User: The target is MrfJ, a bacterial protein, and the site is a mostly helical surface with adjoining loops. The binder is an antibody Fv.

Target sequence: METEYIYFCVGTRIKEKRKYLGLSIVRLAEDMGITQQQFNRYERGTSRISIHYLMYLAEMFHVPVDYFFDQE

Starting design: VH: EVQLVQSGAEVKKPGSSVKVSCKASGGTFSNHVISWVRQAPGQGLEWMGGILPDDGRINYAQKFQGRVTITADESTSTAYMELSSLRSEDTAVYYCARSGPYTLNLESWGQGTLVTVSS VL: NFMLTQPHSVSESPGKTVTISCTRSSGDIGITFVYWYQQRPGSAPTTVIYRNTERPSGVPDRFSGSIDSSSNSASLTISGLKTEDEADYYCQSYDLPASIDVFGGGTKLTVL

How should I read the results?

Model: All structures and binding effects here are predictions rather than measurements, and they may be mistaken. Binder residues are labelled VH or VL, and numbering runs sequentially along each chain instead of following an antibody scheme. Each trial is compared with the running best, initially the starting design.

User: The first trial puts methionine in place of VH Leu104, which rests against target His52 and Met55. What happens?

Model: Predicted affinity is about the same. Methionine touches both residues too, so another flexible, nonpolar side chain seems to serve. Elsewhere, VH Asn31 loses its hydrogen bonds to the target backbone. The edit is not kept.

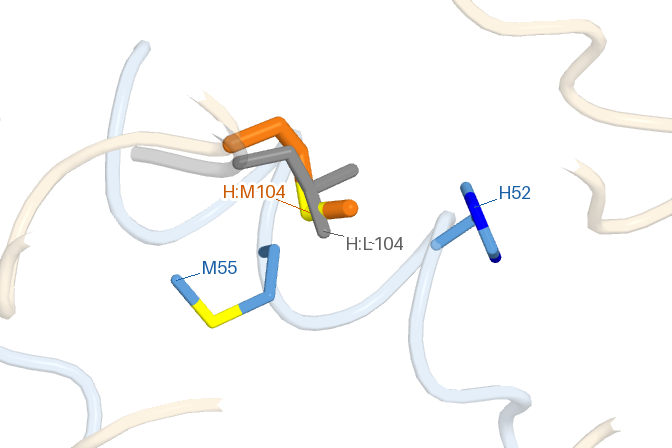
Methionine (orange) in place of VH Leu104 (gray), with target His52 and Met55 (blue). In every panel, a dashed line is a polar contact in that particular model; the text goes by what most predictions agree on, which may be fewer bonds.

User: What about alanine in place of VH Val33, with serine in place of VH Thr103? The valine contacts target Ile51 and Met55, and the threonine hydrogen-bonds to target Glu59.

Model: The pair is predicted to diminish binding greatly and is dropped. No reliable pose emerges. Alanine may be too short to cover that nonpolar patch, but this trial cannot separate the edits.

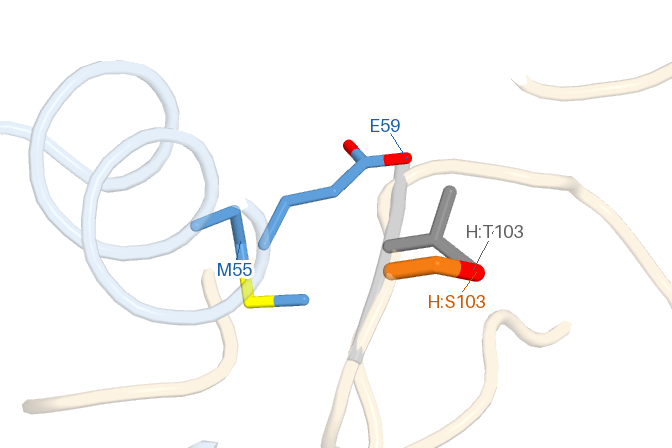
Serine in place of VH Thr103, overlaid on the earlier pose beside target Met55 and Glu59.

User: Next is proline in place of VH Asp55, which touches target Ile6 and Phe69, plus glycine in place of VL Leu96, which meets target His52, Tyr53 and Tyr56.

Model: Predicted affinity is far lower, so neither is kept. The binder cannot be placed with confidence. Glycine removes a side chain from an aromatic cluster and proline restricts the backbone, so either could be responsible.

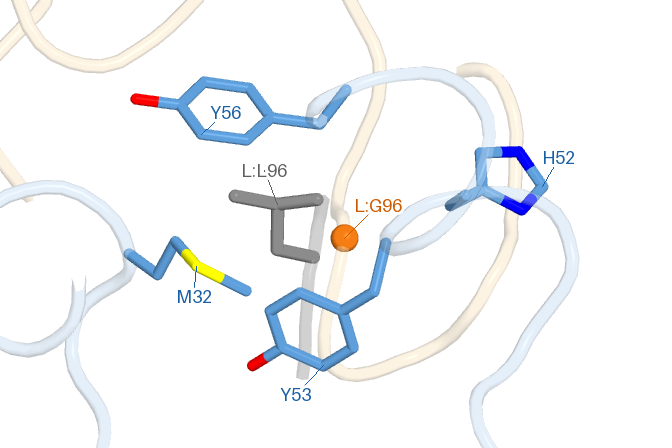
Glycine in place of VL Leu96, overlaid on the earlier pose with target Met32, His52, Tyr53 and Tyr56.

User: And alanine in place of VL Ile100, which only grazes target His52?

Model: Predicted affinity hardly moves, and isoleucine stays. Alanine is just as peripheral, although VL Ile31 gains contact with target Asp31. The isoleucine's bulk apparently contributes little.

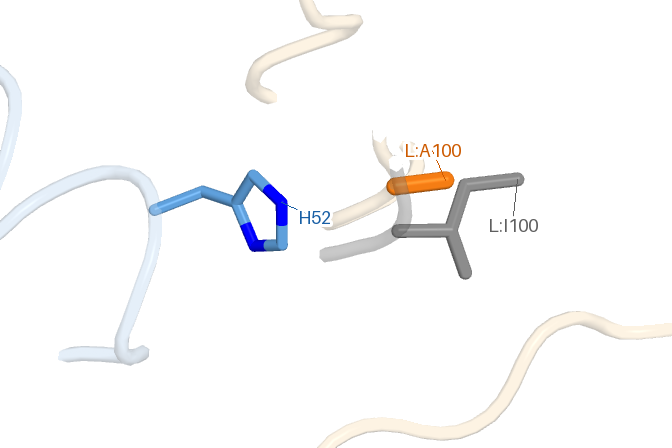
Alanine in place of VL Ile100, near target His52.

User: How about tyrosine in place of VH His32, with serine in place of VL Tyr94? The old histidine brushes target Val65, and the old tyrosine lies against target His52 and Tyr56.

Model: Predicted affinity decreases, leaving the running best unchanged. The pose is too uncertain to read contacts from. Losing the VL ring could cost aromatic packing, though the larger VH residue might also disturb its loop.

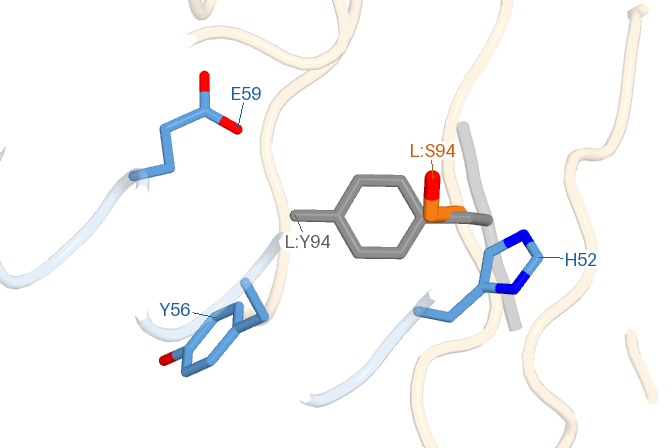
Serine in place of VL Tyr94, overlaid on the earlier pose with target His52, Tyr56 and Glu59.

User: Now take leucine in place of VH Arg57, with serine in place of VH Thr103. The arginine touches target Ile51 and hydrogen-bonds to the backbone of target Ile49, while the threonine bonds to target Glu59.

Model: This pair is predicted to boost binding, and both edits enter the running best. Leucine settles against target Tyr7, Ile51 and Phe69, while serine only skims target Met55 and Glu59. VH Asn59 gains a hydrogen bond to the backbone of target Ile51, and VH Asn31 loses its bonds to the target backbone.

Leucine plausibly suits this hydrophobic patch better than a charged residue, but neither edit is isolated. Since serine is tolerated here, suspicion for the earlier loss shifts toward the alanine at VH 33.

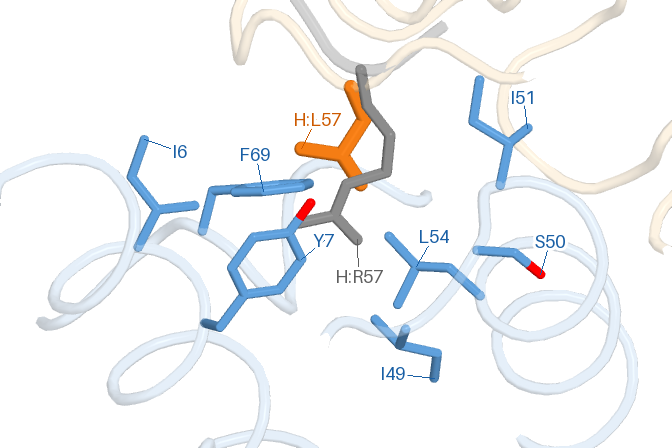
Leucine in place of VH Arg57, among target residues including Tyr7, Ile49, Ile51 and Phe69.

User: What does tryptophan do in place of VL Thr32, which sits against target Tyr56?

Model: Predicted affinity is lower, so threonine remains. Tryptophan trades that contact for a hydrogen bond to the backbone of target Asp31. VL Phe33 also loses target Met60, and VL Tyr94 loses target His52, suggesting that the large ring unsettles nearby packing.

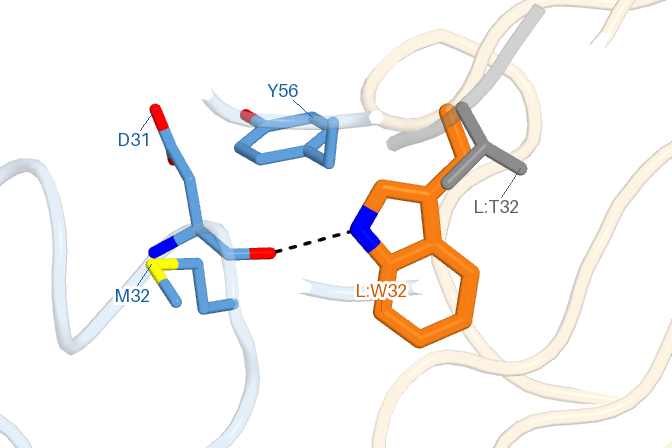
Tryptophan in place of VL Thr32, with target Asp31, Met32 and Tyr56.

User: And leucine in place of VH Ser99, which has no consistent contact with the target?

Model: Predicted affinity decreases sharply, and the edit is discarded. With no dependable pose, contacts cannot explain why. One possibility is that the base of CDR-H3 needs a small residue to hold its shape.

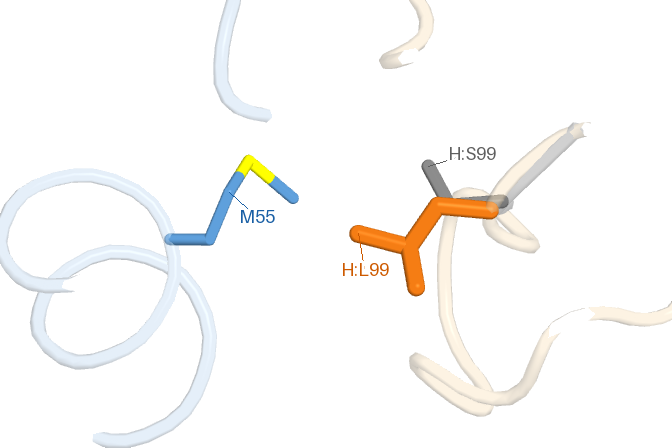
Leucine in place of VH Ser99, overlaid on the earlier pose with target Met55.

User: Next is isoleucine in place of VH Asp54, which lies close to target Asp66.

Model: Predicted affinity increases, and the edit joins the running best. Isoleucine leans on target Phe69, and neighbouring contacts shift: VH Leu52 meets target Ile51, while VH Leu57 leaves target Phe69 and VH Asn59 leaves target Ile51. The likely benefit is relief of repulsion between negative charges, together with nonpolar contact on the ring.

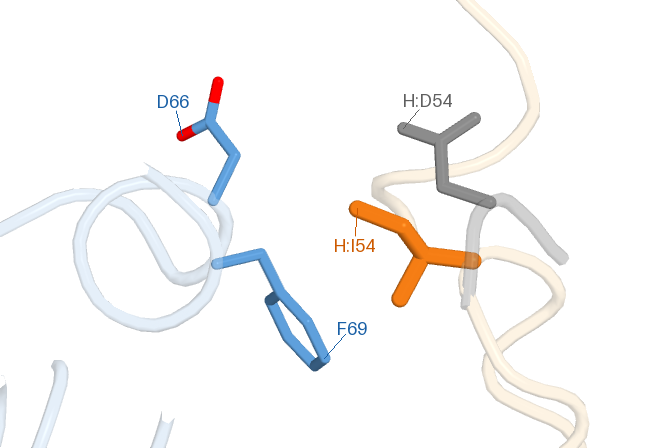
Isoleucine in place of VH Asp54, beside target Asp66 and Phe69.

User: What about glutamate in place of VL Ser99? The serine hydrogen-bonds to target Ser50, touches target His52 and bonds to that histidine through its own backbone.

Model: Predicted affinity is essentially unchanged, so serine stays. Glutamate keeps both bonds and rests on target Tyr53, while VH Asn59 gains a bond to target His52. Preserving the hydrogen bonds may matter more here than size.

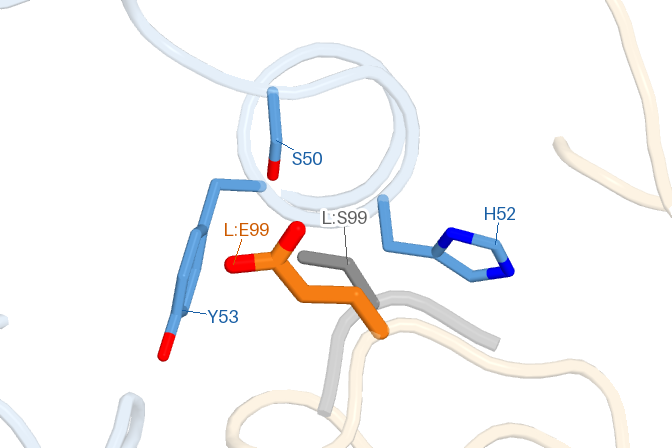
Glutamate in place of VL Ser99, with target Ser50, His52 and Tyr53.

User: Suppose methionine goes in place of that same VL Ser99, with isoleucine in place of VL Leu96, which now contacts target Met32, His52, Tyr53 and Tyr56.

Model: Together they are predicted to diminish binding severely, and neither is carried forward. Isoleucine loses target His52. Methionine keeps the backbone bond but loses the bond to target Ser50, and VL Ile31 and Phe33 shed contacts too. Altered branching, the missing hydroxyl or both could loosen the fit of CDR-L3.

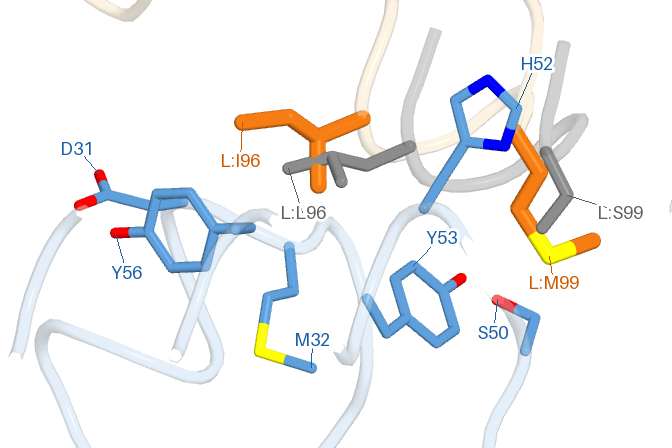
Isoleucine in place of VL Leu96 and methionine in place of VL Ser99, with target residues including Ser50, His52, Tyr53 and Tyr56.

User: How does leucine fare in place of VH Asp55, against target Ile6 and Phe69?

Model: Predicted affinity is higher, making this the running best. Leucine touches the same residues, probably without the cost of stripping water from a carboxylate. Farther away, VH Asn59 hydrogen-bonds to target His52, VL Ile31 and Phe33 engage target Tyr56, and VL Arg51 loses its salt bridge to target Glu59.

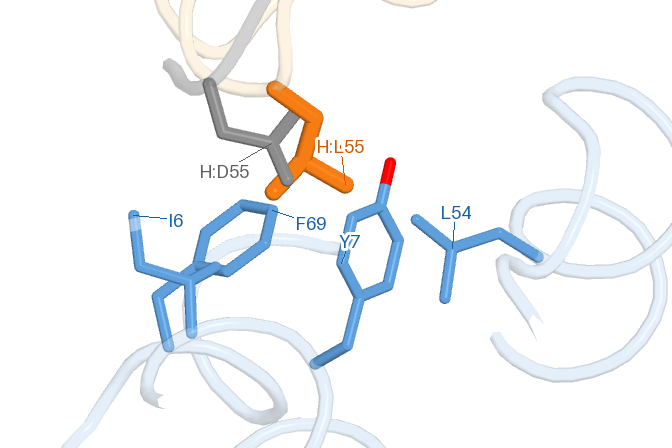
Leucine in place of VH Asp55, with target Ile6, Tyr7, Leu54 and Phe69.

User: And arginine in place of VH Ser103, which now rests against target Glu59?

Model: Predicted affinity is much lower, so serine is retained. Arginine touches the glutamate but forms no salt bridge. VL Tyr35 loses its packing on that glutamate, and VL Phe33 and Tyr94 lose target Tyr56. Crowding seems to outweigh any attraction between opposite charges.

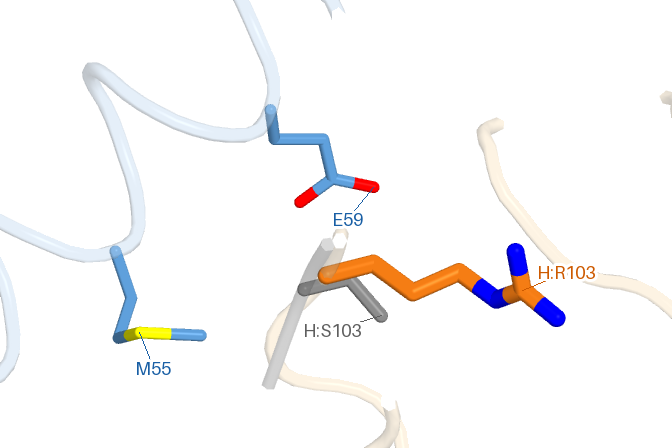
Arginine in place of VH Ser103, beside target Met55 and Glu59.

User: What of glutamate in place of VL Ile100, at the fringe of target His52?

Model: Predicted affinity holds about level, and the edit is not adopted. Glutamate scarcely reaches the histidine either, so this side chain probably lies where a charge matters little.

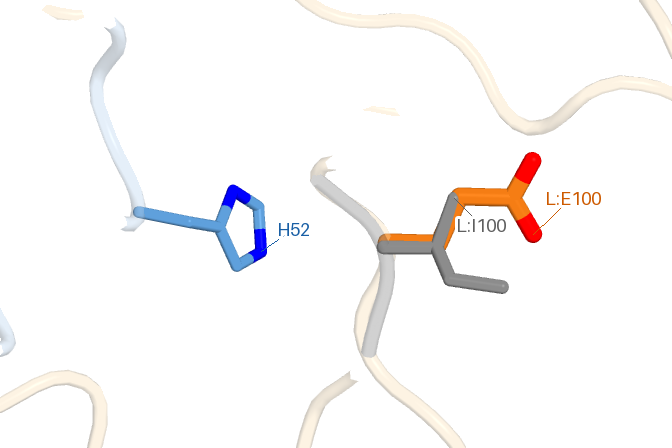
Glutamate in place of VL Ile100, near target His52.

User: Next is tyrosine in place of VL Phe33, whose ring meets target Tyr56, Glu59 and Met60.

Model: This is predicted to diminish binding, and phenylalanine stays. Tyrosine keeps only target Glu59. VL Tyr94 and Asp101 gain hydrogen bonds, while VH Asn59 and VL Ile31 lose theirs. Making room for the hydroxyl may push the ring off its nonpolar partners.

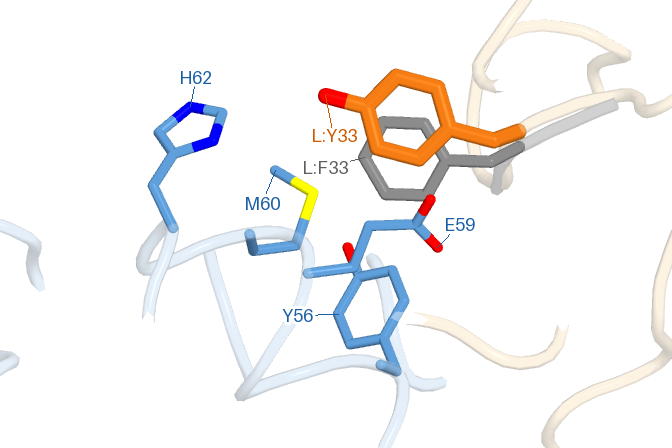
Tyrosine in place of VL Phe33, with target Tyr56, Glu59, Met60 and His62.

User: And phenylalanine in place of VH Leu52, which contacts target Ile51?

Model: Predicted affinity is similar, so the running best stands. The ring keeps that contact and also reaches target Leu54, Val65 and Phe69. The contacts do not explain why this wider reach brings no gain.

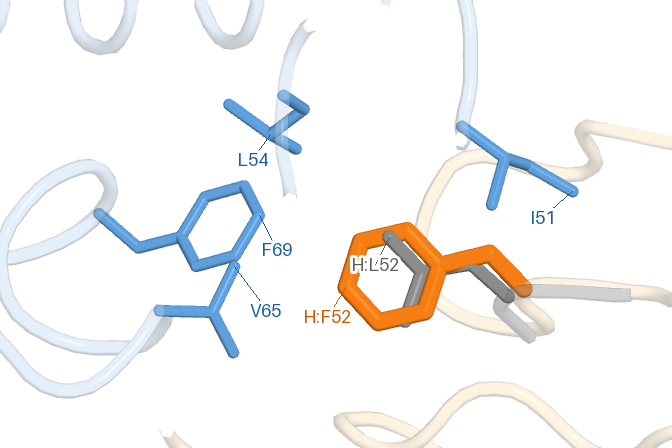
Phenylalanine in place of VH Leu52, with target Ile51, Leu54, Val65 and Phe69.

User: What happens with proline in place of VL Ile100, given its faint contact with target His52?

Model: Predicted affinity decreases, and the edit is left out. Proline's own contact is equally faint, but neighbouring VL Ser99 loses its bond to target Ser50 and its packing against target His52. Since alanine and glutamate are tolerated, proline's constrained backbone is the likely cause.

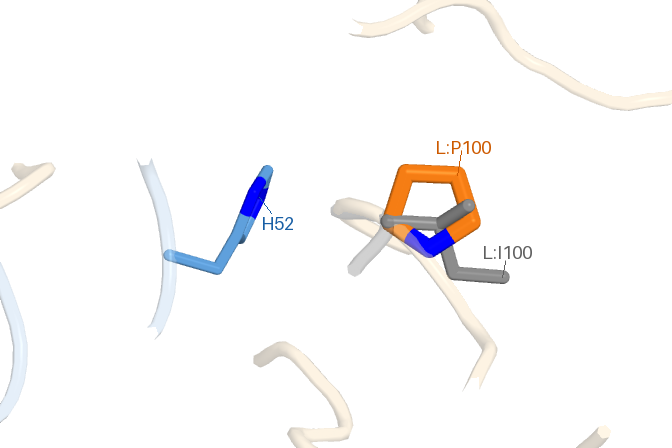
Proline in place of VL Ile100, near target His52.

User: Which design ranks best overall?

Model: It is the one with isoleucine in place of VH Asp54, leucine in place of both VH Asp55 and VH Arg57, and serine in place of VH Thr103. VL is unchanged. Its predicted affinity is far higher than the starting design's, and its interface is modelled with confidence.

Final design: VH: EVQLVQSGAEVKKPGSSVKVSCKASGGTFSNHVISWVRQAPGQGLEWMGGILPILGLINYAQKFQGRVTITADESTSTAYMELSSLRSEDTAVYYCARSGPYSLNLESWGQGTLVTVSS VL: NFMLTQPHSVSESPGKTVTISCTRSSGDIGITFVYWYQQRPGSAPTTVIYRNTERPSGVPDRFSGSIDSSSNSASLTISGLKTEDEADYYCQSYDLPASIDVFGGGTKLTVL

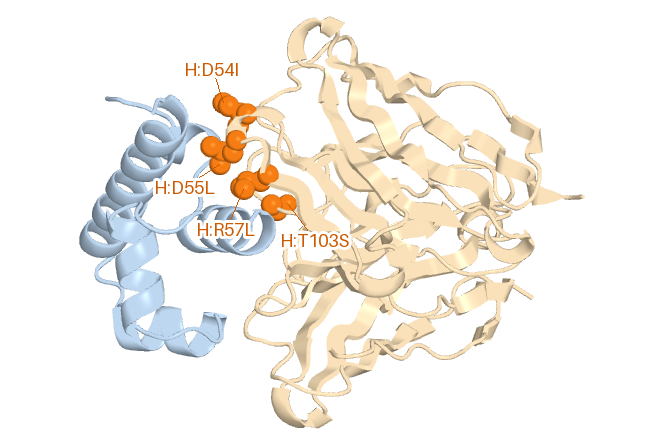
The whole final complex, with the target pale blue, the binder pale orange and side chains that differ from the start as orange spheres.

User: So what does this target want from a binder?

Model: The predictions favor aliphatic side chains at VH 54 and 55, and probably 57, over the patch formed by target Ile6, Ile51 and Phe69. They disfavor aspartate against that patch or near target Asp66.

In CDR-H3, VH Pro101 and Tyr102 make backbone hydrogen bonds to target Val65 and Glu59, while leucine or methionine at VH 104 covers target His52 and Met55. Small residues are favored at VH 99 and 103.

On the VL side, the predictions prefer compact Thr32 against target Tyr56, and Phe33 against target Tyr56 and Met60. Paired edits suggest, less firmly, keeping VH Val33, VL Tyr94 and VL Leu96 for packing, and a side chain at VL 99 that can hydrogen-bond to target Ser50.

VL 100 accepts varied side chains, but the predictions argue against proline there, and against extra bulk where the two chains close around target Tyr56 and Glu59.